# Designing a minibinder against a flavodoxin-like protein

A methionine on the target's C-terminal helix offers its flexible, greasy side chain at one end of a largely hydrophobic site. The target is a flavodoxin-like domain-containing protein from Phascolarctobacterium, and the binder is a 67-residue minibinder that meets it with two helices. All structures and binding effects here are computed, not measured.

Target sequence: MQDILIVYDSKTGNTEKVAKALAEAAGERCVLAQVDAAPAADDFAVVVAGYWVDKGAPNAKMKKYLENLHGKKVVLFQTLGADPASDHAVSSLVNAGVLMNKDCKVLGTLSIRGAIDLALIAMMRKMPAGSPHSPSPESEARWAAAASHPDAADLAKAKSFMQGFLAMYDKFLKMM

Starting binder: DIDDYFEERLRQIIRIRRVIERRIRDGPNPKELERAAEVFDSLVTFFARQFGSDPGIEELIAELEAQ

Predicted complex (target, then binder):
Amino acid sequence: MQDILIVYDSKTGNTEKVAKALAEAAGERCVLAQVDAAPAADDFAVVVAGYWVDKGAPNAKMKKYLENLHGKKVVLFQTLGADPASDHAVSSLVNAGVLMNKDCKVLGTLSIRGAIDLALIAMMRKMPAGSPHSPSPESEARWAAAASHPDAADLAKAKSFMQGFLAMYDKFLKMM
Amino acid sequence: DIDDYFEERLRQIIRIRRVIERRIRDGPNPKELERAAEVFDSLVTFFARQFGSDPGIEELIAELEAQ
């Protein structure tokens, strides 16, 4: 029975790579869909929803998707250029929760580093020195640290997360 | 030697709760953050049931619930 819906939106492929790794781990149990082609969430016990972080929050398509979920068990995953262990990564997860109806229940969260859009980096490098959005040594370091991500270790982490989630979820169902 | 994967998940849960509490206290939209808190409330319960007899995990969950 397909009881897991994995739904995502991706701009540069980072979120799609993670979504595919999660789907590989879930196997025949899941349906994988880009948000514009996603089947009705009502047919699934769990929705695994994935977004790229845009200005500290879910990207627009996934914002709209999350706002319209009702009474679902949800797993959130996100891709961002910042360190997944950072306060920024946690704050963006909280911002996803702000979007959701209170009858939804988040049962898992995953953050994976992803390369920052090269077009955005090029645009920011053209900003005048001293402007609020001009590059800094810190932003250049962050861009460089993210550039190779998601890498094989990140995708393995996503697969391990999904395997762990499903094991716990099935155990949880038996206790109901 | 304890599963580092699950410890990382619990650390993330703690940090989510702390961020929500701080923003309710300090932020402009406390009602929205209270809704986010309700949505994430099941994270603690869901993970706790995997480790129900582990005193270290139960103590950590109690610390979260006390906050």

Every substitution is in the binder, and each mutant is compared with the incumbent, the best design so far.

## The two helical faces

What comes of changing tyrosine 5 to leucine and arginine 15 to isoleucine? Predicted binding is reduced. In helix 1, Leu5 touches the target's Met168 but gives up the tyrosine's contacts with Phe161 and Gly164. Ile15 still meets the target's Val90, but cannot keep arginine's salt bridge to Asp87 or its hydrogen bonds to the nearby backbone. Either loss could matter.

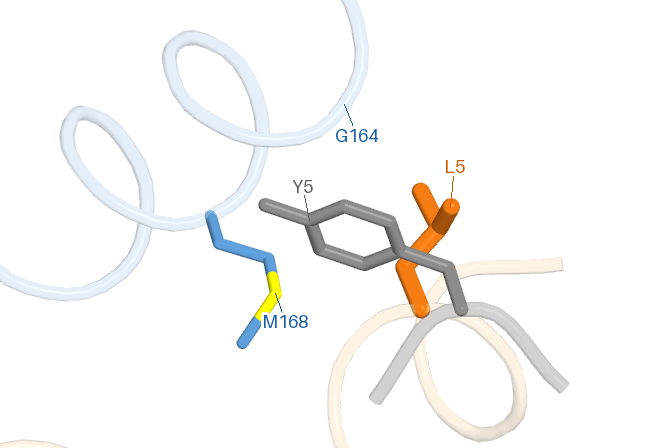
Tyrosine 5 to leucine near the target's Gly164 and Met168, with the old binder laid onto the new pose; old side chains are gray, new ones orange and target residues blue. Only one of the repeated predictions is pictured each time, with dashes for its possible hydrogen bonds; only those that persist from model to model count as bonds in the text.

How does arginine 23 to leucine fare with phenylalanine 47 to tyrosine? The mutant is a poorer predicted binder. Tyr47, in helix 2, adds a hydrogen bond to the target's Leu107 backbone, but nonpolar Leu23 loses the one to Asn95 and only grazes Val94. That lost polar contact may outweigh the new one.

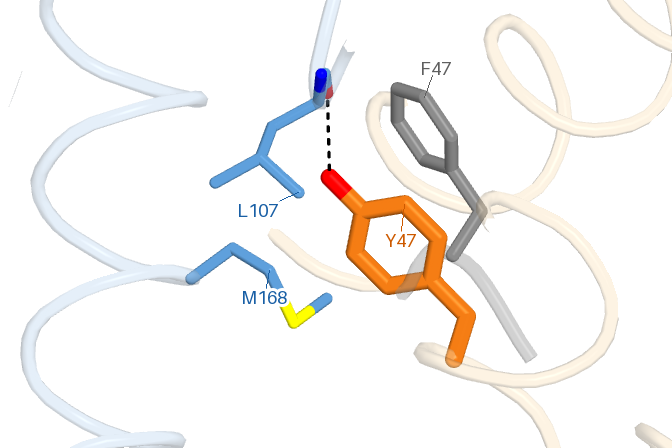
Phenylalanine 47 to tyrosine beside the target's Leu107 and Met168.

What if arginine 9 to tyrosine accompanies arginine 15 to isoleucine? Predicted binding is essentially unchanged. Tyr9 trades packing on the target's Phe161 for a hydrogen bond to the Leu107 backbone, while Ile15 again sheds arginine's polar contacts. Unless Tyr9 compensates, this points to Leu5 as the earlier problem.

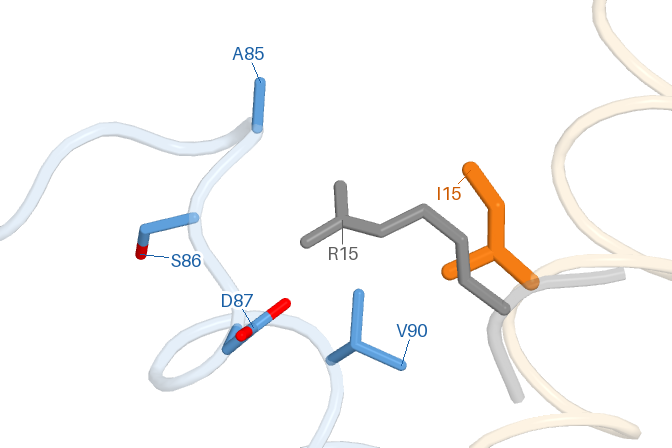
Arginine 15 to isoleucine near the target's Ala85, Ser86, Asp87 and Val90.

What does phenylalanine 46 to methionine do? It is predicted to be harmless, though no help. The flexible chain loses the target's Phe165 and Tyr169 but still covers Leu107, Met168 and Phe172, so a ring seems optional here.

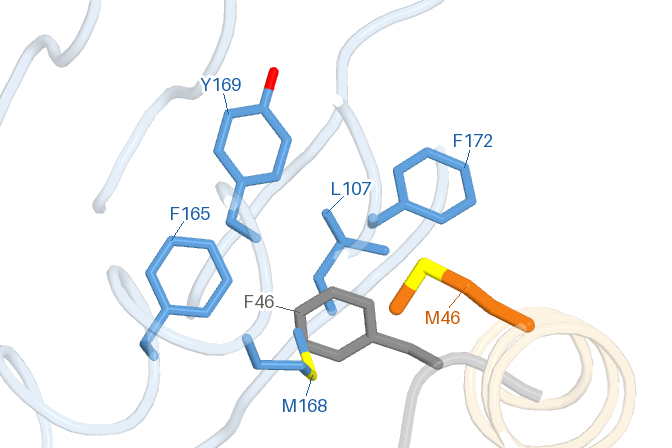
Phenylalanine 46 to methionine among the target's Leu107, Phe165, Met168, Tyr169 and Phe172.

And isoleucine 16 to valine? This brings a predicted loss. Ile16 rests on the target's Val90, whereas valine, a carbon shorter, hardly reaches Val90 or Val94. The packing probably needs that extra length.

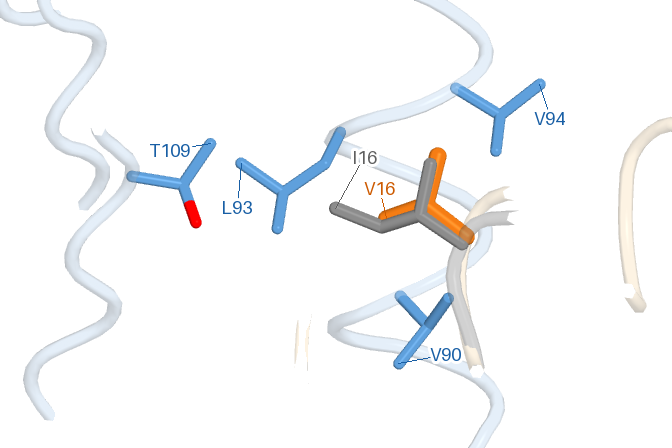
Isoleucine 16 to valine facing the target's Val90, Leu93 and Val94.

Does changing glutamate 8 to lysine matter? Predicted binding stays about the same. Neither side chain holds a steady contact with the target, which probably explains why reversing the charge does so little. The starting design remains the incumbent.

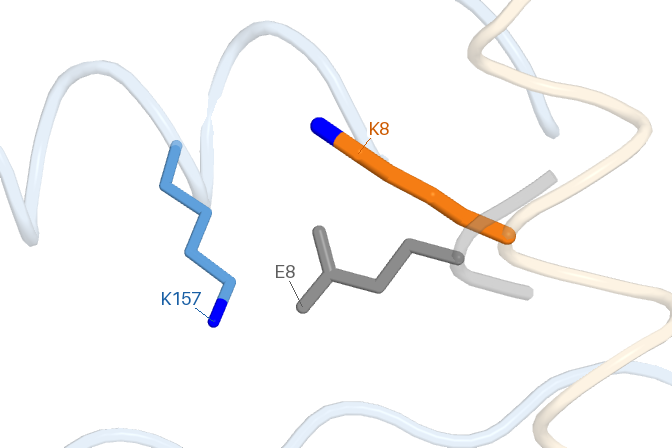
Glutamate 8 to lysine, with the target's Lys157 nearby.

## The central patch and its surroundings

What happens on changing valine 39 to phenylalanine? Predicted binding is greatly improved, and this mutant becomes the incumbent. Val39, in helix 2, lies against the target's Met100 and Val106. The ring keeps Val106 and reaches Leu93, Val94, Gly97 and Thr109. Glycine has no side chain, so it plausibly leaves a hollow that phenylalanine fills better than valine. Along binder helix 1, Arg22 also takes over the Asp87 salt bridge from Arg15.

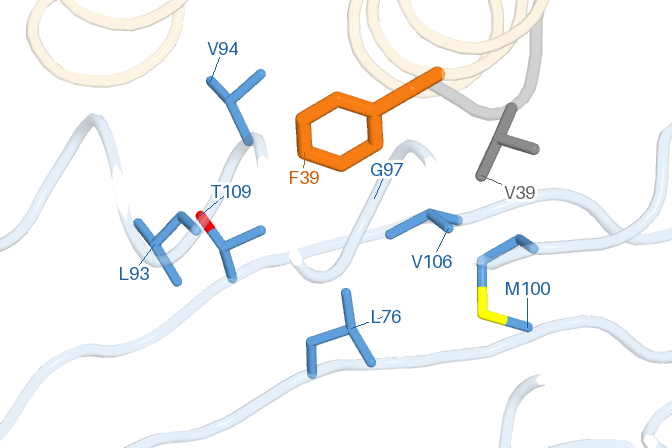
Valine 39 to phenylalanine amid the target's Leu93, Val94, Gly97, Met100, Val106 and Thr109.

How do tyrosine 5 to phenylalanine and valine 19 to tryptophan perform together? The pair is predicted to be harmful. Phe5 keeps the tyrosine's packing but loses a hydrogen bond to the target's Phe165 backbone. Trp19 meets only the target residues valine already covers, Val90, Ser91 and Val94. Its bulk may disturb the binder's neighbouring Arg23, which loses contacts with Ser91 and Val94.

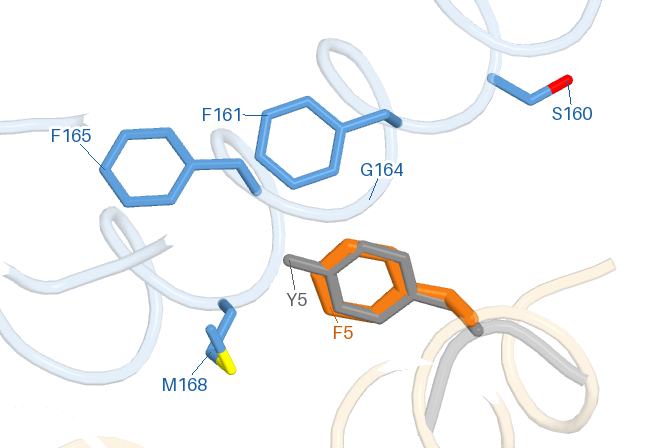
Tyrosine 5 to phenylalanine against the target's Phe161, Gly164, Phe165 and Met168.

What is the effect of glutamine 12 to alanine? There is no clear predicted change. Gln12 only brushes the target's Leu93 and Thr109, so trimming it apparently removes little of use.

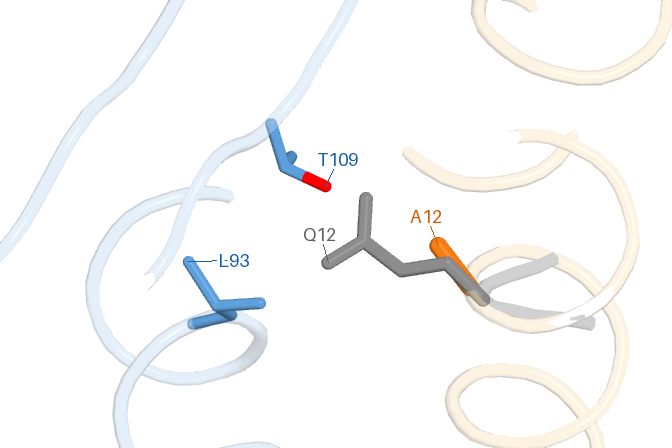
Glutamine 12 to alanine near the target's Leu93 and Thr109.

What about glutamate 34 to asparagine with phenylalanine 39 to histidine? The predicted loss is large. The mutant cannot be placed reliably on the target, so its contacts are unknown. The substitutions remove Glu34's salt bridge to the target's Lys102 and put a polar ring where Phe39 sits among hydrophobic groups. Histidine is the likelier cause, though it is not tested alone.

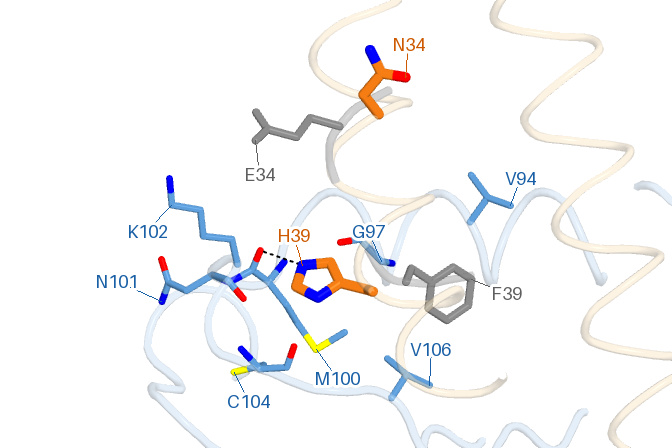
Phenylalanine 39 to histidine and glutamate 34 to asparagine, with the target's Val94, Gly97, Met100, Lys102 and Val106.

Where do isoleucine 2 to methionine and arginine 35 to lysine lead? They give a predicted gain, and both are carried forward. Lys35 keeps arginine's hydrogen bond to the target's Val98 backbone and swaps the one to Leu99 for Met100, while Met2 makes no steady contact. The binder's Phe39 now reaches the target's Leu76, and Glu34's salt bridge disappears. These shifts do not clearly explain the gain or single out either substitution.

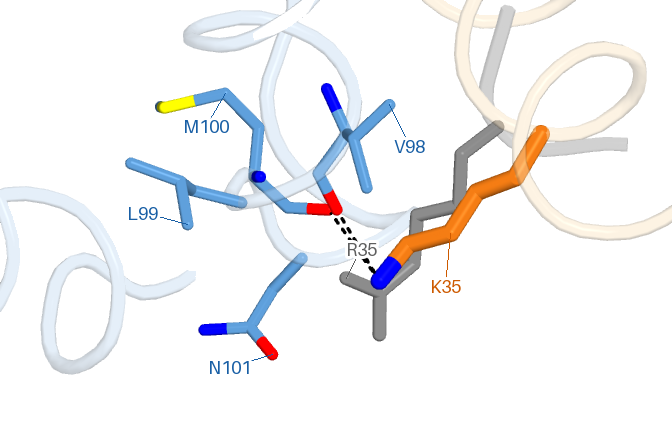
Arginine 35 to lysine beside the target's Val98, Leu99 and Met100.

How does glutamate 34 to arginine compare? Predicted binding is effectively unchanged. Neither residue engages the target steadily in this incumbent, so the charge here seems unimportant.

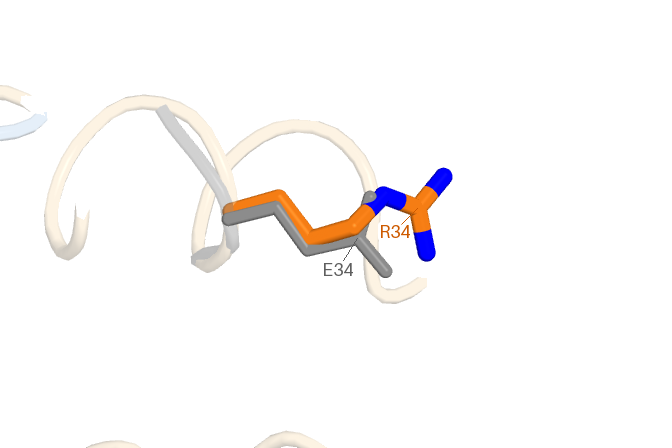
Glutamate 34 to arginine, with no target residue close enough to be drawn.

## The target's C-terminal helix and the flanking contacts

What follows from phenylalanine 47 to leucine plus glutamine 50 to phenylalanine? The mutant is a better predicted binder and takes over as incumbent. Leu47 eases away from the target's Met168, while Phe50 keeps glutamine's contacts with Met168 and Lys171 and adds Phe172 and Met175. The binder's Met2 also settles onto Met168. An aromatic ring suits this greasy stretch, although the gain belongs to the pair.

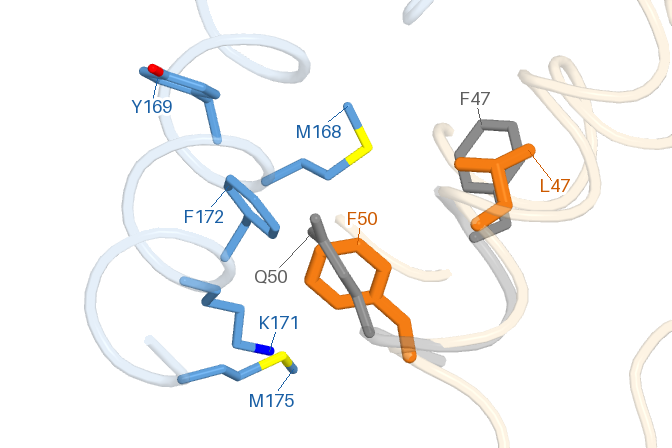
Glutamine 50 to phenylalanine and phenylalanine 47 to leucine along the target's Met168, Lys171, Phe172 and Met175.

What results from returning methionine 2 to isoleucine while changing arginine 23 to tyrosine? Predicted binding is sharply reduced. Ile2 only skims the target's Ala167 and Met168, where methionine packs. Tyr23 leans on the target's Val94 but loses arginine's hydrogen bonds to Ser91 and Asn95. As with Leu23, this suggests that packing poorly replaces those bonds, though position 2 may share the cost.

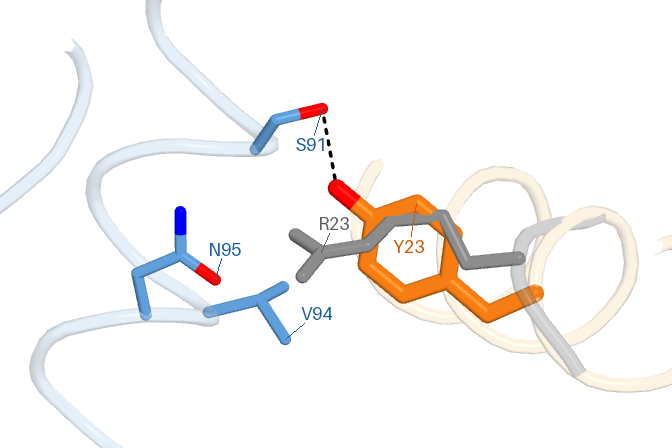
Arginine 23 to tyrosine near the target's Ser91, Val94 and Asn95.

How about methionine 2 to glutamate with leucine 43 to glutamine? A predicted loss follows. Glu2 exchanges packing on the target's Ala167 and Met168 for a salt bridge to Lys171. Gln43 still meets the target's Val106 and Leu107, but brings an amide against a hydrophobic loop. Both substitutions may weaken nonpolar packing.

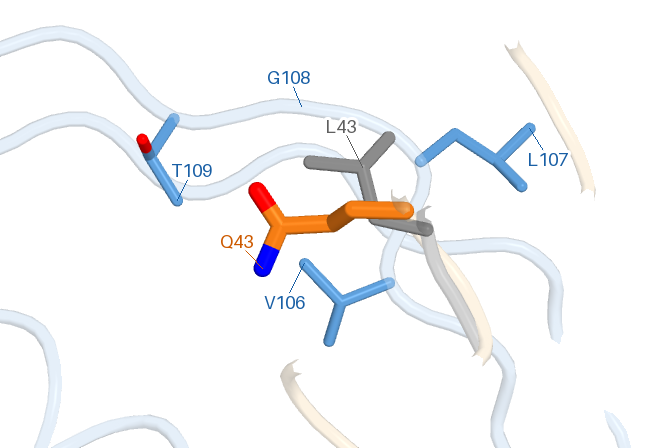
Leucine 43 to glutamine beside the target's Val106, Leu107, Gly108 and Thr109.

And if methionine 2 to glutamate is paired with glutamate 34 to arginine? This mutant is a poorer predicted binder. Glu2 pairs with the target's Lys171 and touches Ala167, but leaves Met168. Arg34 has no steady contact and made little difference alone, so Glu2 is the probable cause. An exposed salt bridge may not repay the lost packing.

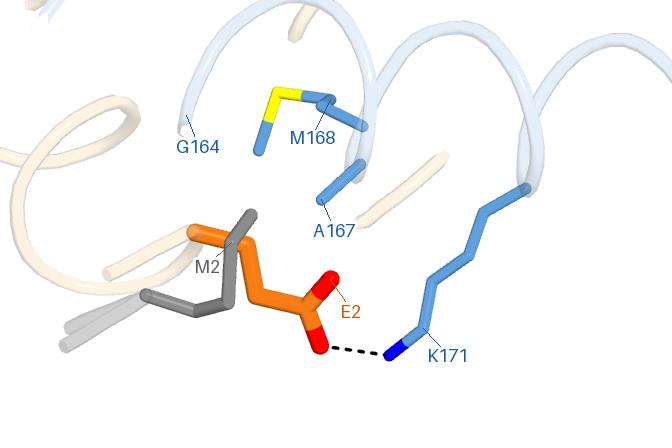
Methionine 2 to glutamate near the target's Ala167, Met168 and Lys171.

What do tyrosine 5 to phenylalanine and phenylalanine 51 to tyrosine do? Predicted binding barely moves, and the incumbent stays. Phe5 covers the same target residues as tyrosine, while binder position 51, in a loop, makes no steady contact either way. The hydroxyl at position 5 looks dispensable here, hinting that Trp19 caused the earlier loss.

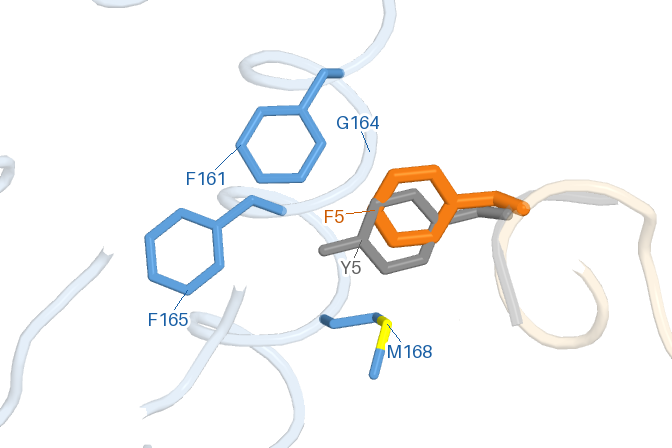
Tyrosine 5 to phenylalanine beside the target's Phe161, Gly164, Phe165 and Met168.

## The whole interface

The best design carries isoleucine 2 to methionine, arginine 35 to lysine, valine 39 to phenylalanine, phenylalanine 47 to leucine and glutamine 50 to phenylalanine. It is a far better predicted binder than the start, with a confidently modelled interface.

Final binder: DMDDYFEERLRQIIRIRRVIERRIRDGPNPKELEKAAEFFDSLVTFLARFFGSDPGIEELIAELEAQ

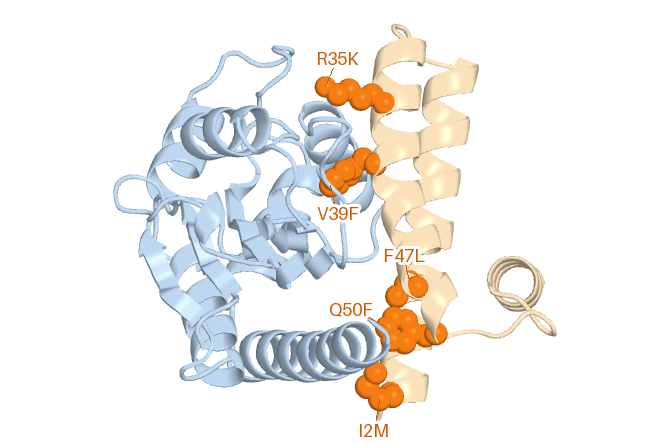
The final complex, with the target pale blue, the binder pale orange and side chains that differ from the start as orange spheres.

The predictions most clearly favor a large hydrophobic ring at binder position 39, over the target's Gly97 and against Leu76, Met100 and Val106. Nearby, they support isoleucine at 16 against Val90 and, less directly, leucine at 43 against Val106 and Leu107.

Around the target's Met168, they favor nonpolar cover from the binder: methionine at 2, an aromatic at 5, phenylalanine or methionine at 46, and phenylalanine at 50 paired with leucine at 47. At the edges, they favor arginine at 23 to hydrogen-bond with the target's Ser91 and Asn95, and lysine at 35, introduced with Met2, to meet the Val98 backbone. Binder positions 8, 12 and 34 tolerate the single substitutions tried.

The predictions argue against shortening Ile16. From paired substitutions, they also caution against polar side chains at 2, 39 or 43, leucine at 5, tryptophan at 19, and giving up Arg23's hydrogen bonds for packing.